Designing a minibinder against a bacterial DUF2493 domain

The starting design was a 67-residue minibinder that sat against a bacterial DUF2493 domain-containing protein, touching it mainly through two loops.

Target sequence: MKWIAIAGGWRKTNSQIEEDIKRVVRKIISRGDGIVSGGAQGVDYIATEEALKNGYGQDCLKIIIPSTLEIYKNHYLKRAKEGVLTYERTEKLITQLTEVKKRGCLEEGKDTIIENPAYFRRIEKIIYEADELIAFHINKTEGTQYTIDKAKEKGIPIKIFNYSL

Starting binder sequence: NELKKFKAMIKDPKFEFEEIVEAAKKMSKEEKAEFLKENPDPGEYVRKYRPGLSEEEVKEIERILKQ

This is the structural model for those sequences.
Amino acid sequence: MKWIAIAGGWRKTNSQIEEDIKRVVRKIISRGDGIVSGGAQGVDYIATEEALKNGYGQDCLKIIIPSTLEIYKNHYLKRAKEGVLTYERTEKLITQLTEVKKRGCLEEGKDTIIENPAYFRRIEKIIYEADELIAFHINKTEGTQYTIDKAKEKGIPIKIFNYSL
Amino acid sequence: NELKKFKAMIKDPKFEFEEIVEAAKKMSKEEKAEFLKENPDPGEYVRKYRPGLSEEEVKEIERILKQ
Repeated sequence: MKWIAIAGGWRKTNSQIEEDIKRVVRKIISRGDGIVSGGAQGVDYIATEEALKNGYGQDCLKIIIPSTLEIYKNHYLKRAKEGVLTYERTEKLITQLTEVKKRGCLEEGKDTIIENPAYFRRIEKIIYEADELIAFHINKTEGTQYTIDKAKEKGIPIKIFNYSL
Repeated sequence: NELKKFKAMIKDPKFEFEEIVEAAKKMSKEEKAEFLKENPDPGEYVRKYRPGLSEEEVKEIERILKQ
């Protein structure tokens, strides 16, 4: 069993990108491989949801967040209040991560302040666990590029889907 | 206060490199001097909050902060 990291943007997706993510996840599942990802909005959310729908659990799914779930939840609720995200998207993510934790698939980190560096420390943990990376690089963002760079540094196979929205 | 805005923006993953550059440009000479007094190695500050930036991108922000 290989651990496949899935990474990508947290902002916008479209129906084609979402379909591509789901197809990739289903192929990983059909091979009996594990999925490791970051518990964010966007690409992470879609991949995790597809894995959960297909019955993935603690031996096959690992979601790594920078903090405890409680701190992460409060952070995302604050971001929704600030207008960065809708409350609907925030509630869906919190519901998903609650289910991830129930299945024993959530790895909670030690950061207490969720600023940019916390996300980058989380990325390093994801790549540490990964045997391969599949990246959905939407509009070339700093976080996804960092994930790609760390995977190159580790010398693992990388597949990159590039999108411009 | 543009200094406060710059510090807030560089820490926030919502903002990308170009927006950080524009925030740095909006700081007055006095605000840049205040920043450099607290952060005599501004490249180190940028790398701390933006580990995903290239060395060229870090140097660009550093150059602006030192103007």

All structures and outcomes here were computed, and none reflects a measured affinity.

At the end of the binder's first helix, Lys11 rested against target Glu115 and made a backbone hydrogen bond with target Asn116. In the following loop, Asp12 formed a salt bridge with target Arg79, and Pro13 lay against target Asn116 and Tyr119. Target Arg11 was held by the backbones of binder Pro13 and Lys14 and by the charge of binder Glu16.

At the end of the binder's fourth helix, Tyr49 met target Asn116 and Pro117. In the loop beyond it, Pro51 touched target Phe120, while Arg50, Gly52 and Leu53 gathered around target Glu142. Each variant was built on and compared with the best design so far, called the template, which at first was the starting design.

In the variant combining Asp12 to Glu with Lys48 to Phe, the predicted bond with the target was weaker than in the template. Binder Asp12 had paired with target Arg79, while Lys48, in the fourth helix, had only grazed target Pro117. The variant could not be placed reliably, and neither replacement could be blamed individually.

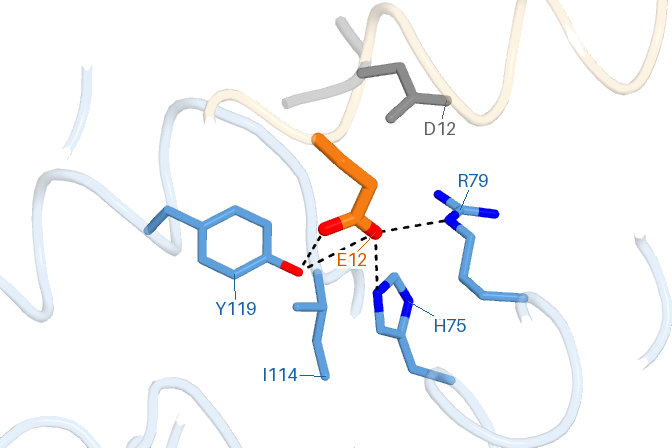
Asp12 to Glu near target His75, Arg79, Ile114 and Tyr119, with the old side chain gray, the new one orange and target residues blue. The close-ups each come from a single predicted structure, whose polar contacts are dashed; the discussion ignores those that don't recur across predictions.

Lys14 to Arg in the binder produced looser predicted binding than the template. Lys14 had bonded to target Arg11 through its backbone, which arginine could in principle also do. The modelled placement was uncertain, however, so contacts did not explain the loss. Keeping the positive charge was evidently not enough.

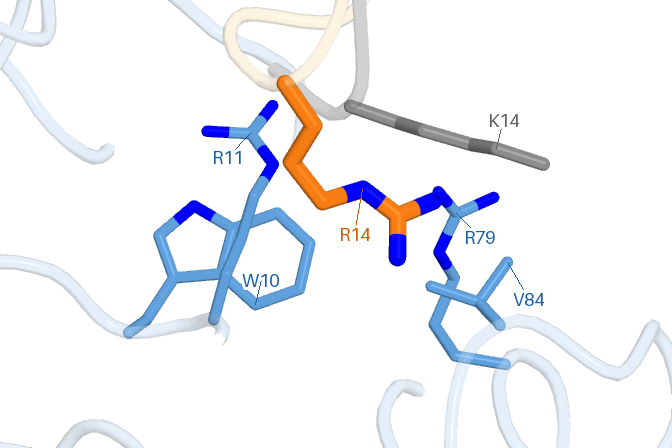
Lys14 to Arg, laid onto the template's pose, with target Trp10, Arg11, Arg79 and Val84.

Under Asp12 to Glu together with Arg50 to Lys, predicted affinity went down sharply. Both original residues had formed salt bridges, with target Arg79 and Glu142 respectively. The replacements preserved charge but altered reach and hydrogen-bonding geometry, which may have mattered. No dependable pose emerged to separate their effects.

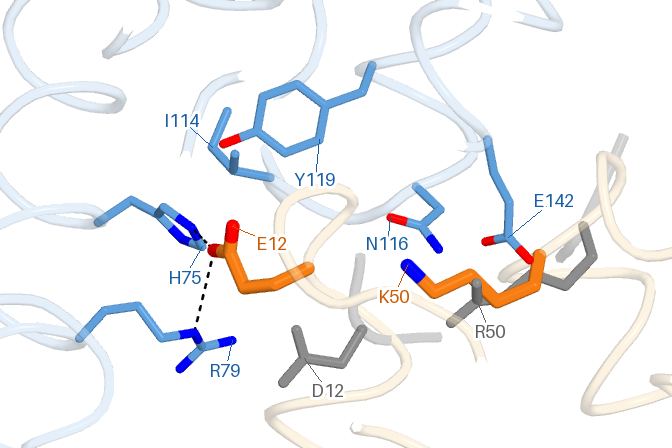
Asp12 to Glu and Arg50 to Lys, with target residues including Arg79, Asn116 and Glu142.

For Lys14 to Gln with Pro51 to Glu, the prediction was much worse binding. Binder Pro51 had lain against target Phe120, and glutamate put a flexible, charged group in place of that rigid, nonpolar ring. This was one plausible cause, but position 14, beside target Arg11, had changed too, and the new arrangement was unresolved.

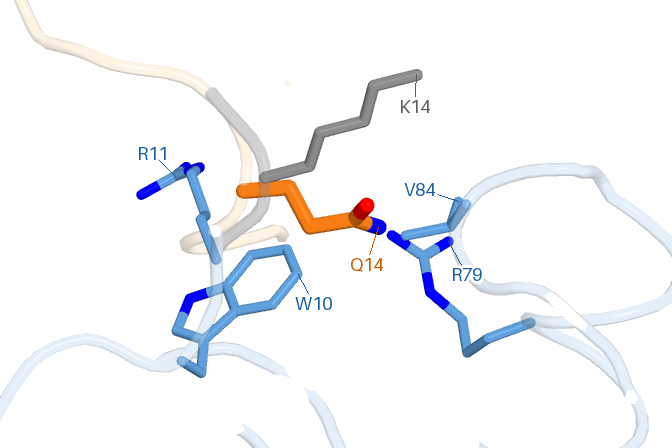
Lys14 to Gln, laid onto the template's pose, with target Trp10, Arg11, Arg79 and Val84.

The variant carrying Pro13 to Lys and Phe15 to Trp was predicted to be a better binder than the template. Where proline had touched target Asn116 and Tyr119, lysine lay along target Trp10 and Tyr119 and kept the backbone bond to Arg11. Its long hydrocarbon stem could suit those rings, although its charge came near target Arg122. Binder Trp15 only brushed target Arg11 and Glu142, much as phenylalanine had brushed Arg11, and binder Glu16 settled against Arg11. The credit could not be divided, and both replacements entered the template.

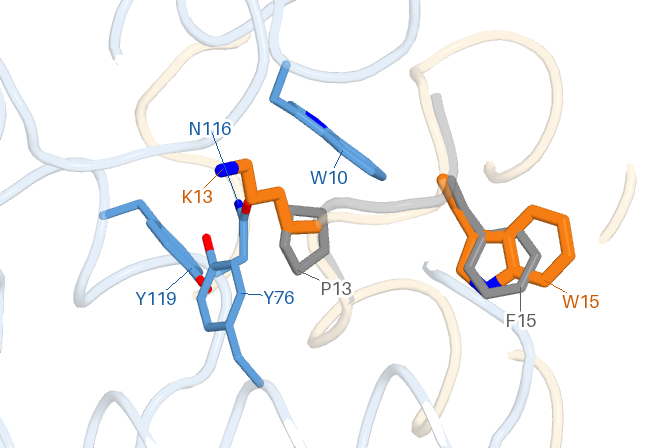
Pro13 to Lys and Phe15 to Trp, with target Trp10, Tyr76, Asn116 and Tyr119.

With Asp12 to Glu alone, the computed bond with the target was far weaker than in the template. Aspartate had still been paired with target Arg79, whereas the glutamate variant had no trustworthy placement. In this version of the loop, one extra methylene was apparently hard to accommodate.

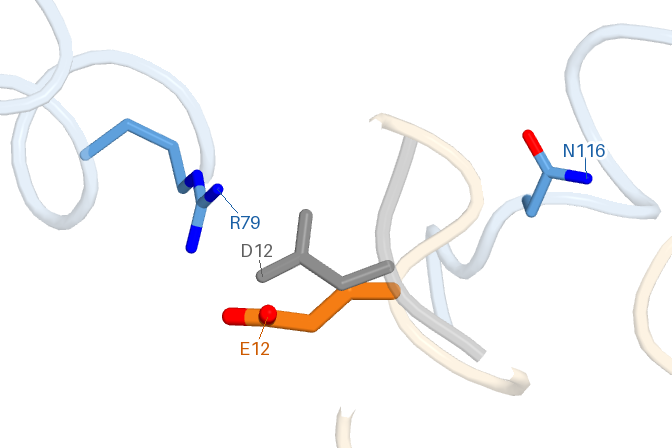
Asp12 to Glu, laid onto the template's pose, with target Arg79 and Asn116.

Lys13 to Leu produced much looser predicted binding than the template. Leucine removed the like charge near target Arg122 and might have seemed a natural partner for Trp10 and Tyr119, yet the complex could not be modelled with confidence. Perhaps its branched shape fitted those rings less well than lysine's slender chain.

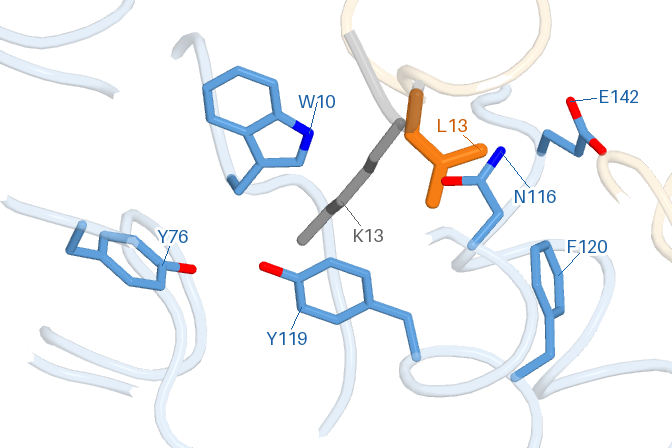
Lys13 to Leu, with target residues including Trp10, Tyr76, Tyr119 and Phe120.

Under Asp12 to Ala plus Lys13 to Trp, predicted affinity fell steeply. Alanine could not form the salt bridge with target Arg79, and tryptophan brought a bulky ring to where lysine had met target Trp10 and Tyr119. Either could have done the damage, and the pose was too uncertain to tell.

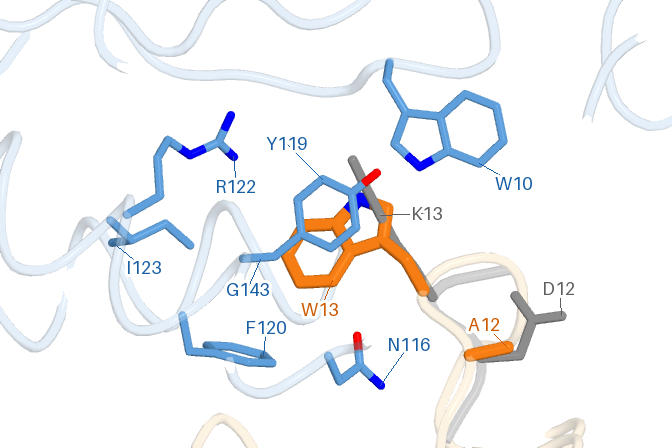
Lys13 to Trp and Asp12 to Ala, with target residues including Trp10, Tyr119, Phe120 and Arg122.

For Lys14 to Trp, the likely result was better binding. In the template, lysine had touched target Val84 and bonded through its backbone to target Arg11. Tryptophan kept both contacts and also reached target Trp10, Tyr76, Arg79 and Leu85. Its broad indole ring probably filled this largely nonpolar pocket in a way that lysine, arginine and glutamine could not.

The surroundings shifted too. Binder Lys13 and Glu16 let go of target Arg11, binder Glu19 formed a salt bridge with it instead, and binder Arg50 pressed against target Glu142. Trp14 was carried forward.

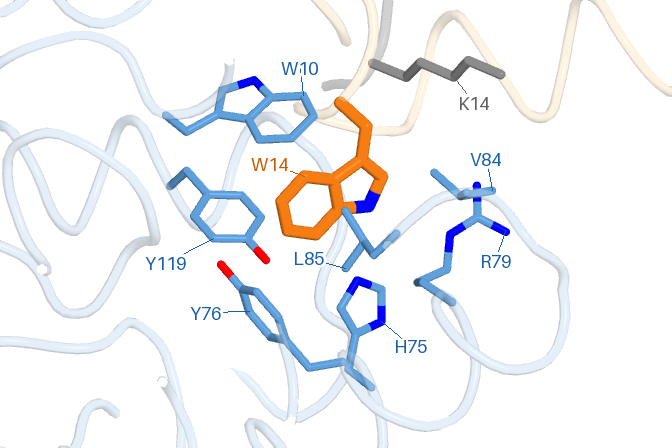
Lys14 to Trp, with target Trp10, His75, Tyr76, Arg79, Val84, Leu85 and Tyr119.

The Arg50 to Met variant was predicted to be a far worse binder than the template. Binder Arg50 had rested against target Asn116 and Glu142 and formed a salt bridge with the latter. Methionine offered a long chain without a charge, and no reliable pose was found. Losing the ion pair was a reasonable explanation.

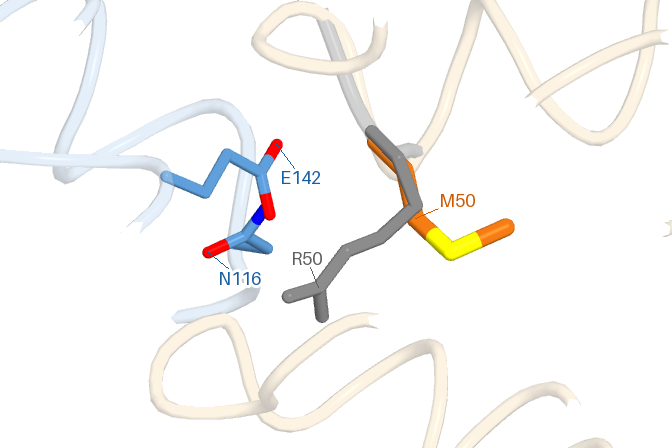
Arg50 to Met, laid onto the template's pose, with target Asn116 and Glu142.

In the Arg50 to His variant, the modelled bond with the target was much weaker than in the template. Histidine hydrogen-bonded to target Asn116 and Glu142 and stayed against Glu142, while binder Pro51 gained contact with target Tyr146. The salt bridge was gone, however. Hydrogen bonds from a shorter, usually neutral side chain seemed a poor substitute for arginine's charged guanidinium group.

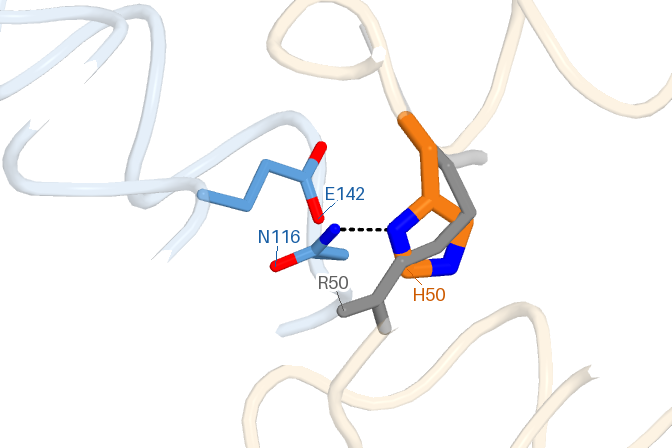
Arg50 to His, with target Asn116 and Glu142.

Glu16 to Ala with Tyr49 to Glu produced far looser predicted binding than the template. Binder Glu16 had touched target Thr141 and hydrogen-bonded to the backbone of Glu142, despite the nearby like charge. Binder Tyr49 had covered target Pro117 and bonded through its backbone to Asn116. The variant thus gave up a polar side chain and an aromatic ring at once, and its placement was unclear.

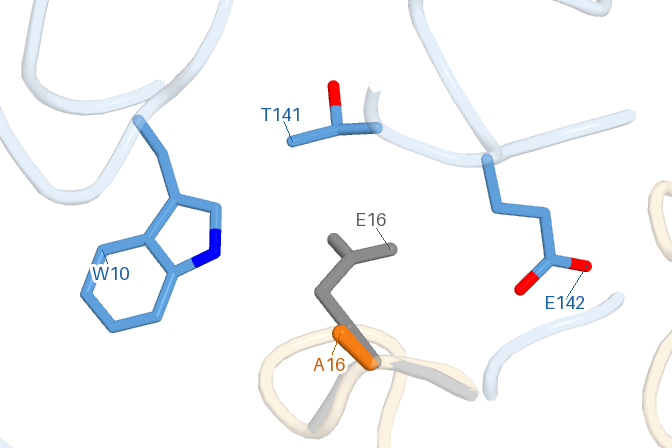
Glu16 to Ala, laid onto the template's pose, with target Trp10, Thr141 and Glu142.

Under Asp12 to Glu paired with Glu16 to Ala, predicted affinity went down. Binder Glu12 kept the salt bridge with target Arg79, but Ala16 made no lasting contact, and binder Arg50 no longer lay snugly against target Glu142. The lost contacts pointed toward position 16, although this pair alone could not establish that.

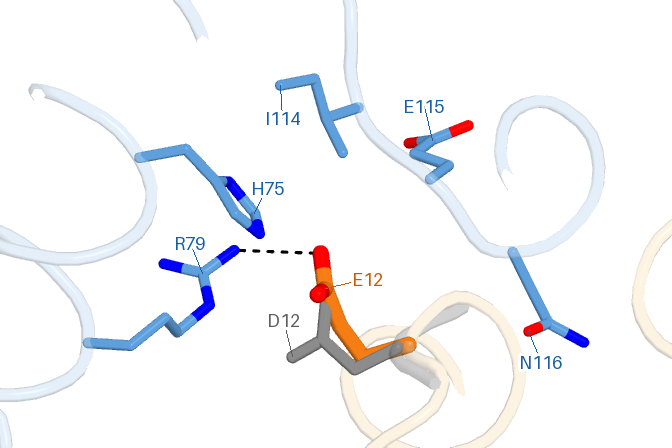
Asp12 to Glu, with target His75, Arg79, Ile114, Glu115 and Asn116.

For Asp12 to Glu by itself on this template, the prediction was better binding. Glutamate bridged to target Arg79 as aspartate had, and binder Arg50 lost its contact with target Asn116, so the contacts offered no clear reason for the gain. The same replacement had fared very badly before Trp14 was present, which suggested that the tryptophan changed how the loop accommodated a longer acid. The result also implicated Ala16 in the preceding variant's loss. Glu12 joined the template.

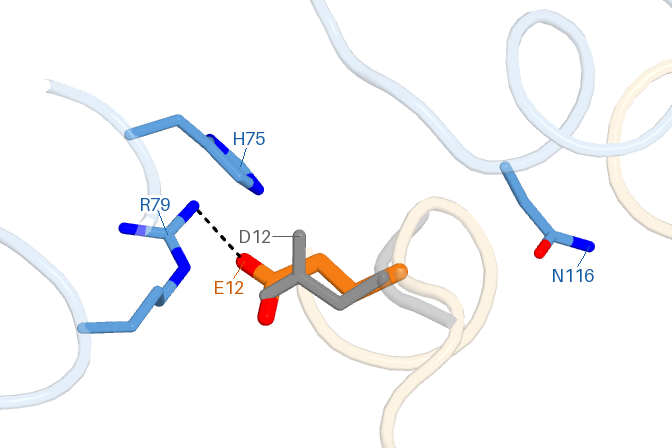
Asp12 to Glu, with target His75, Arg79 and Asn116.

The Glu19 to Trp variant was computed to be a much worse binder than the template. Glu19, in the binder's second helix, had formed a salt bridge with target Arg11. Tryptophan merely lay against that arginine, and binder Arg50 lost its close fit with target Glu142. This site appeared to need a complementary charge more than a large surface.

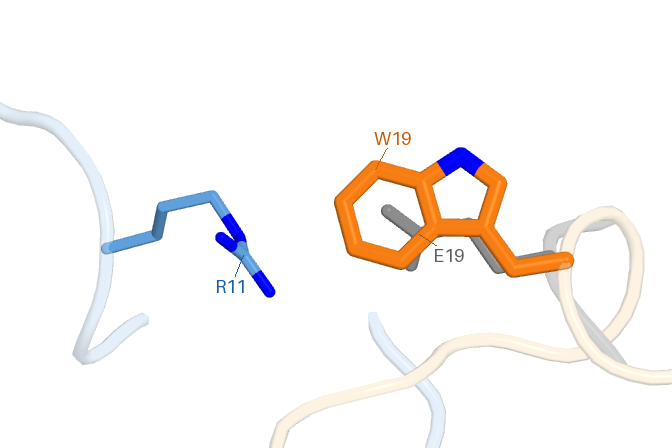
Glu19 to Trp, with target Arg11.

In the variant with Lys48 to Tyr and Leu53 to Phe, the predicted bond with the target was stronger than in the template. Binder Lys48 had scarcely reached target Pro117, whereas tyrosine lay against it, a common pairing of aromatic and proline rings. Binder Phe53 rested on target Glu142 as leucine had, perhaps with a broader face. Neither replacement was tested alone, and both were kept.

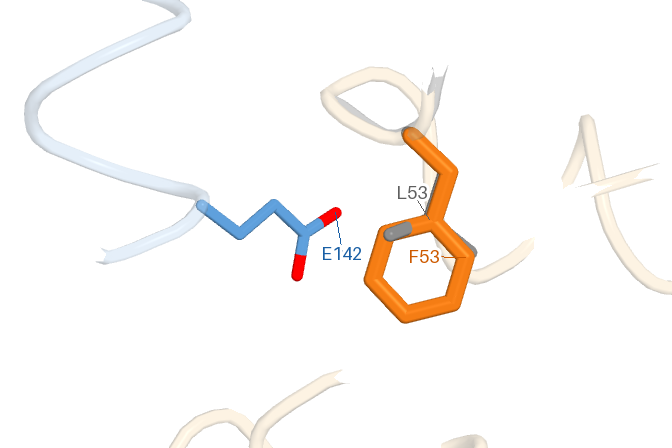
Leu53 to Phe, with target Glu142.

That variant was the best design overall, with a confidently modelled interface and far better predicted binding than the start. It carried Glu12, Lys13, Trp14, Trp15, Tyr48 and Phe53, with Trp15 now touching target Val84.

Final binder sequence: NELKKFKAMIKEKWWEFEEIVEAAKKMSKEEKAEFLKENPDPGEYVRYYRPGFSEEEVKEIERILKQ

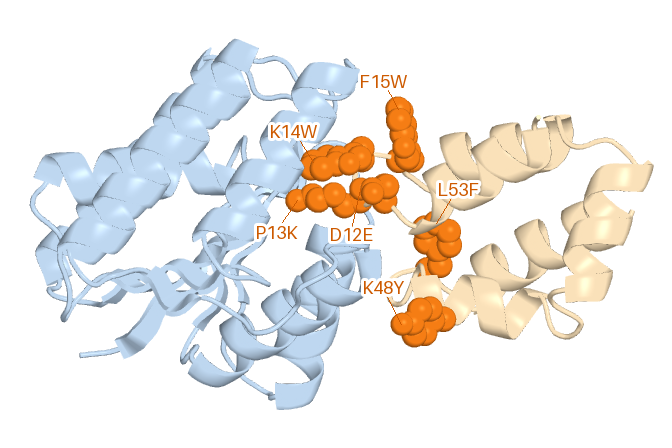
The whole final complex, with the target pale blue, the binder pale orange and side chains that differ from the start as orange spheres.

Taken together, the predictions favored a large aromatic side chain at binder position 14, filling the pocket of target Trp10, Tyr76, Arg79, Val84 and Leu85. They favored salt bridges from an acid at position 12 to target Arg79, from Glu19 to target Arg11, and from Arg50 to target Glu142. At position 12, glutamate was preferred only once Trp14 was in place. Slender Lys13 suited target Trp10 and Tyr119, and Glu16 was worth keeping beside target Thr141 and Glu142. Tyrosines at 48 and 49 against target Pro117, along with Trp15, Pro51 and Phe53, had support only from combined replacements.

The predictions argued against trading those salt bridges for nonpolar contact or neutral hydrogen bonds. They also disfavored leucine at 13, arginine at 14, and shortening Glu16 to alanine simply because a like charge lay nearby.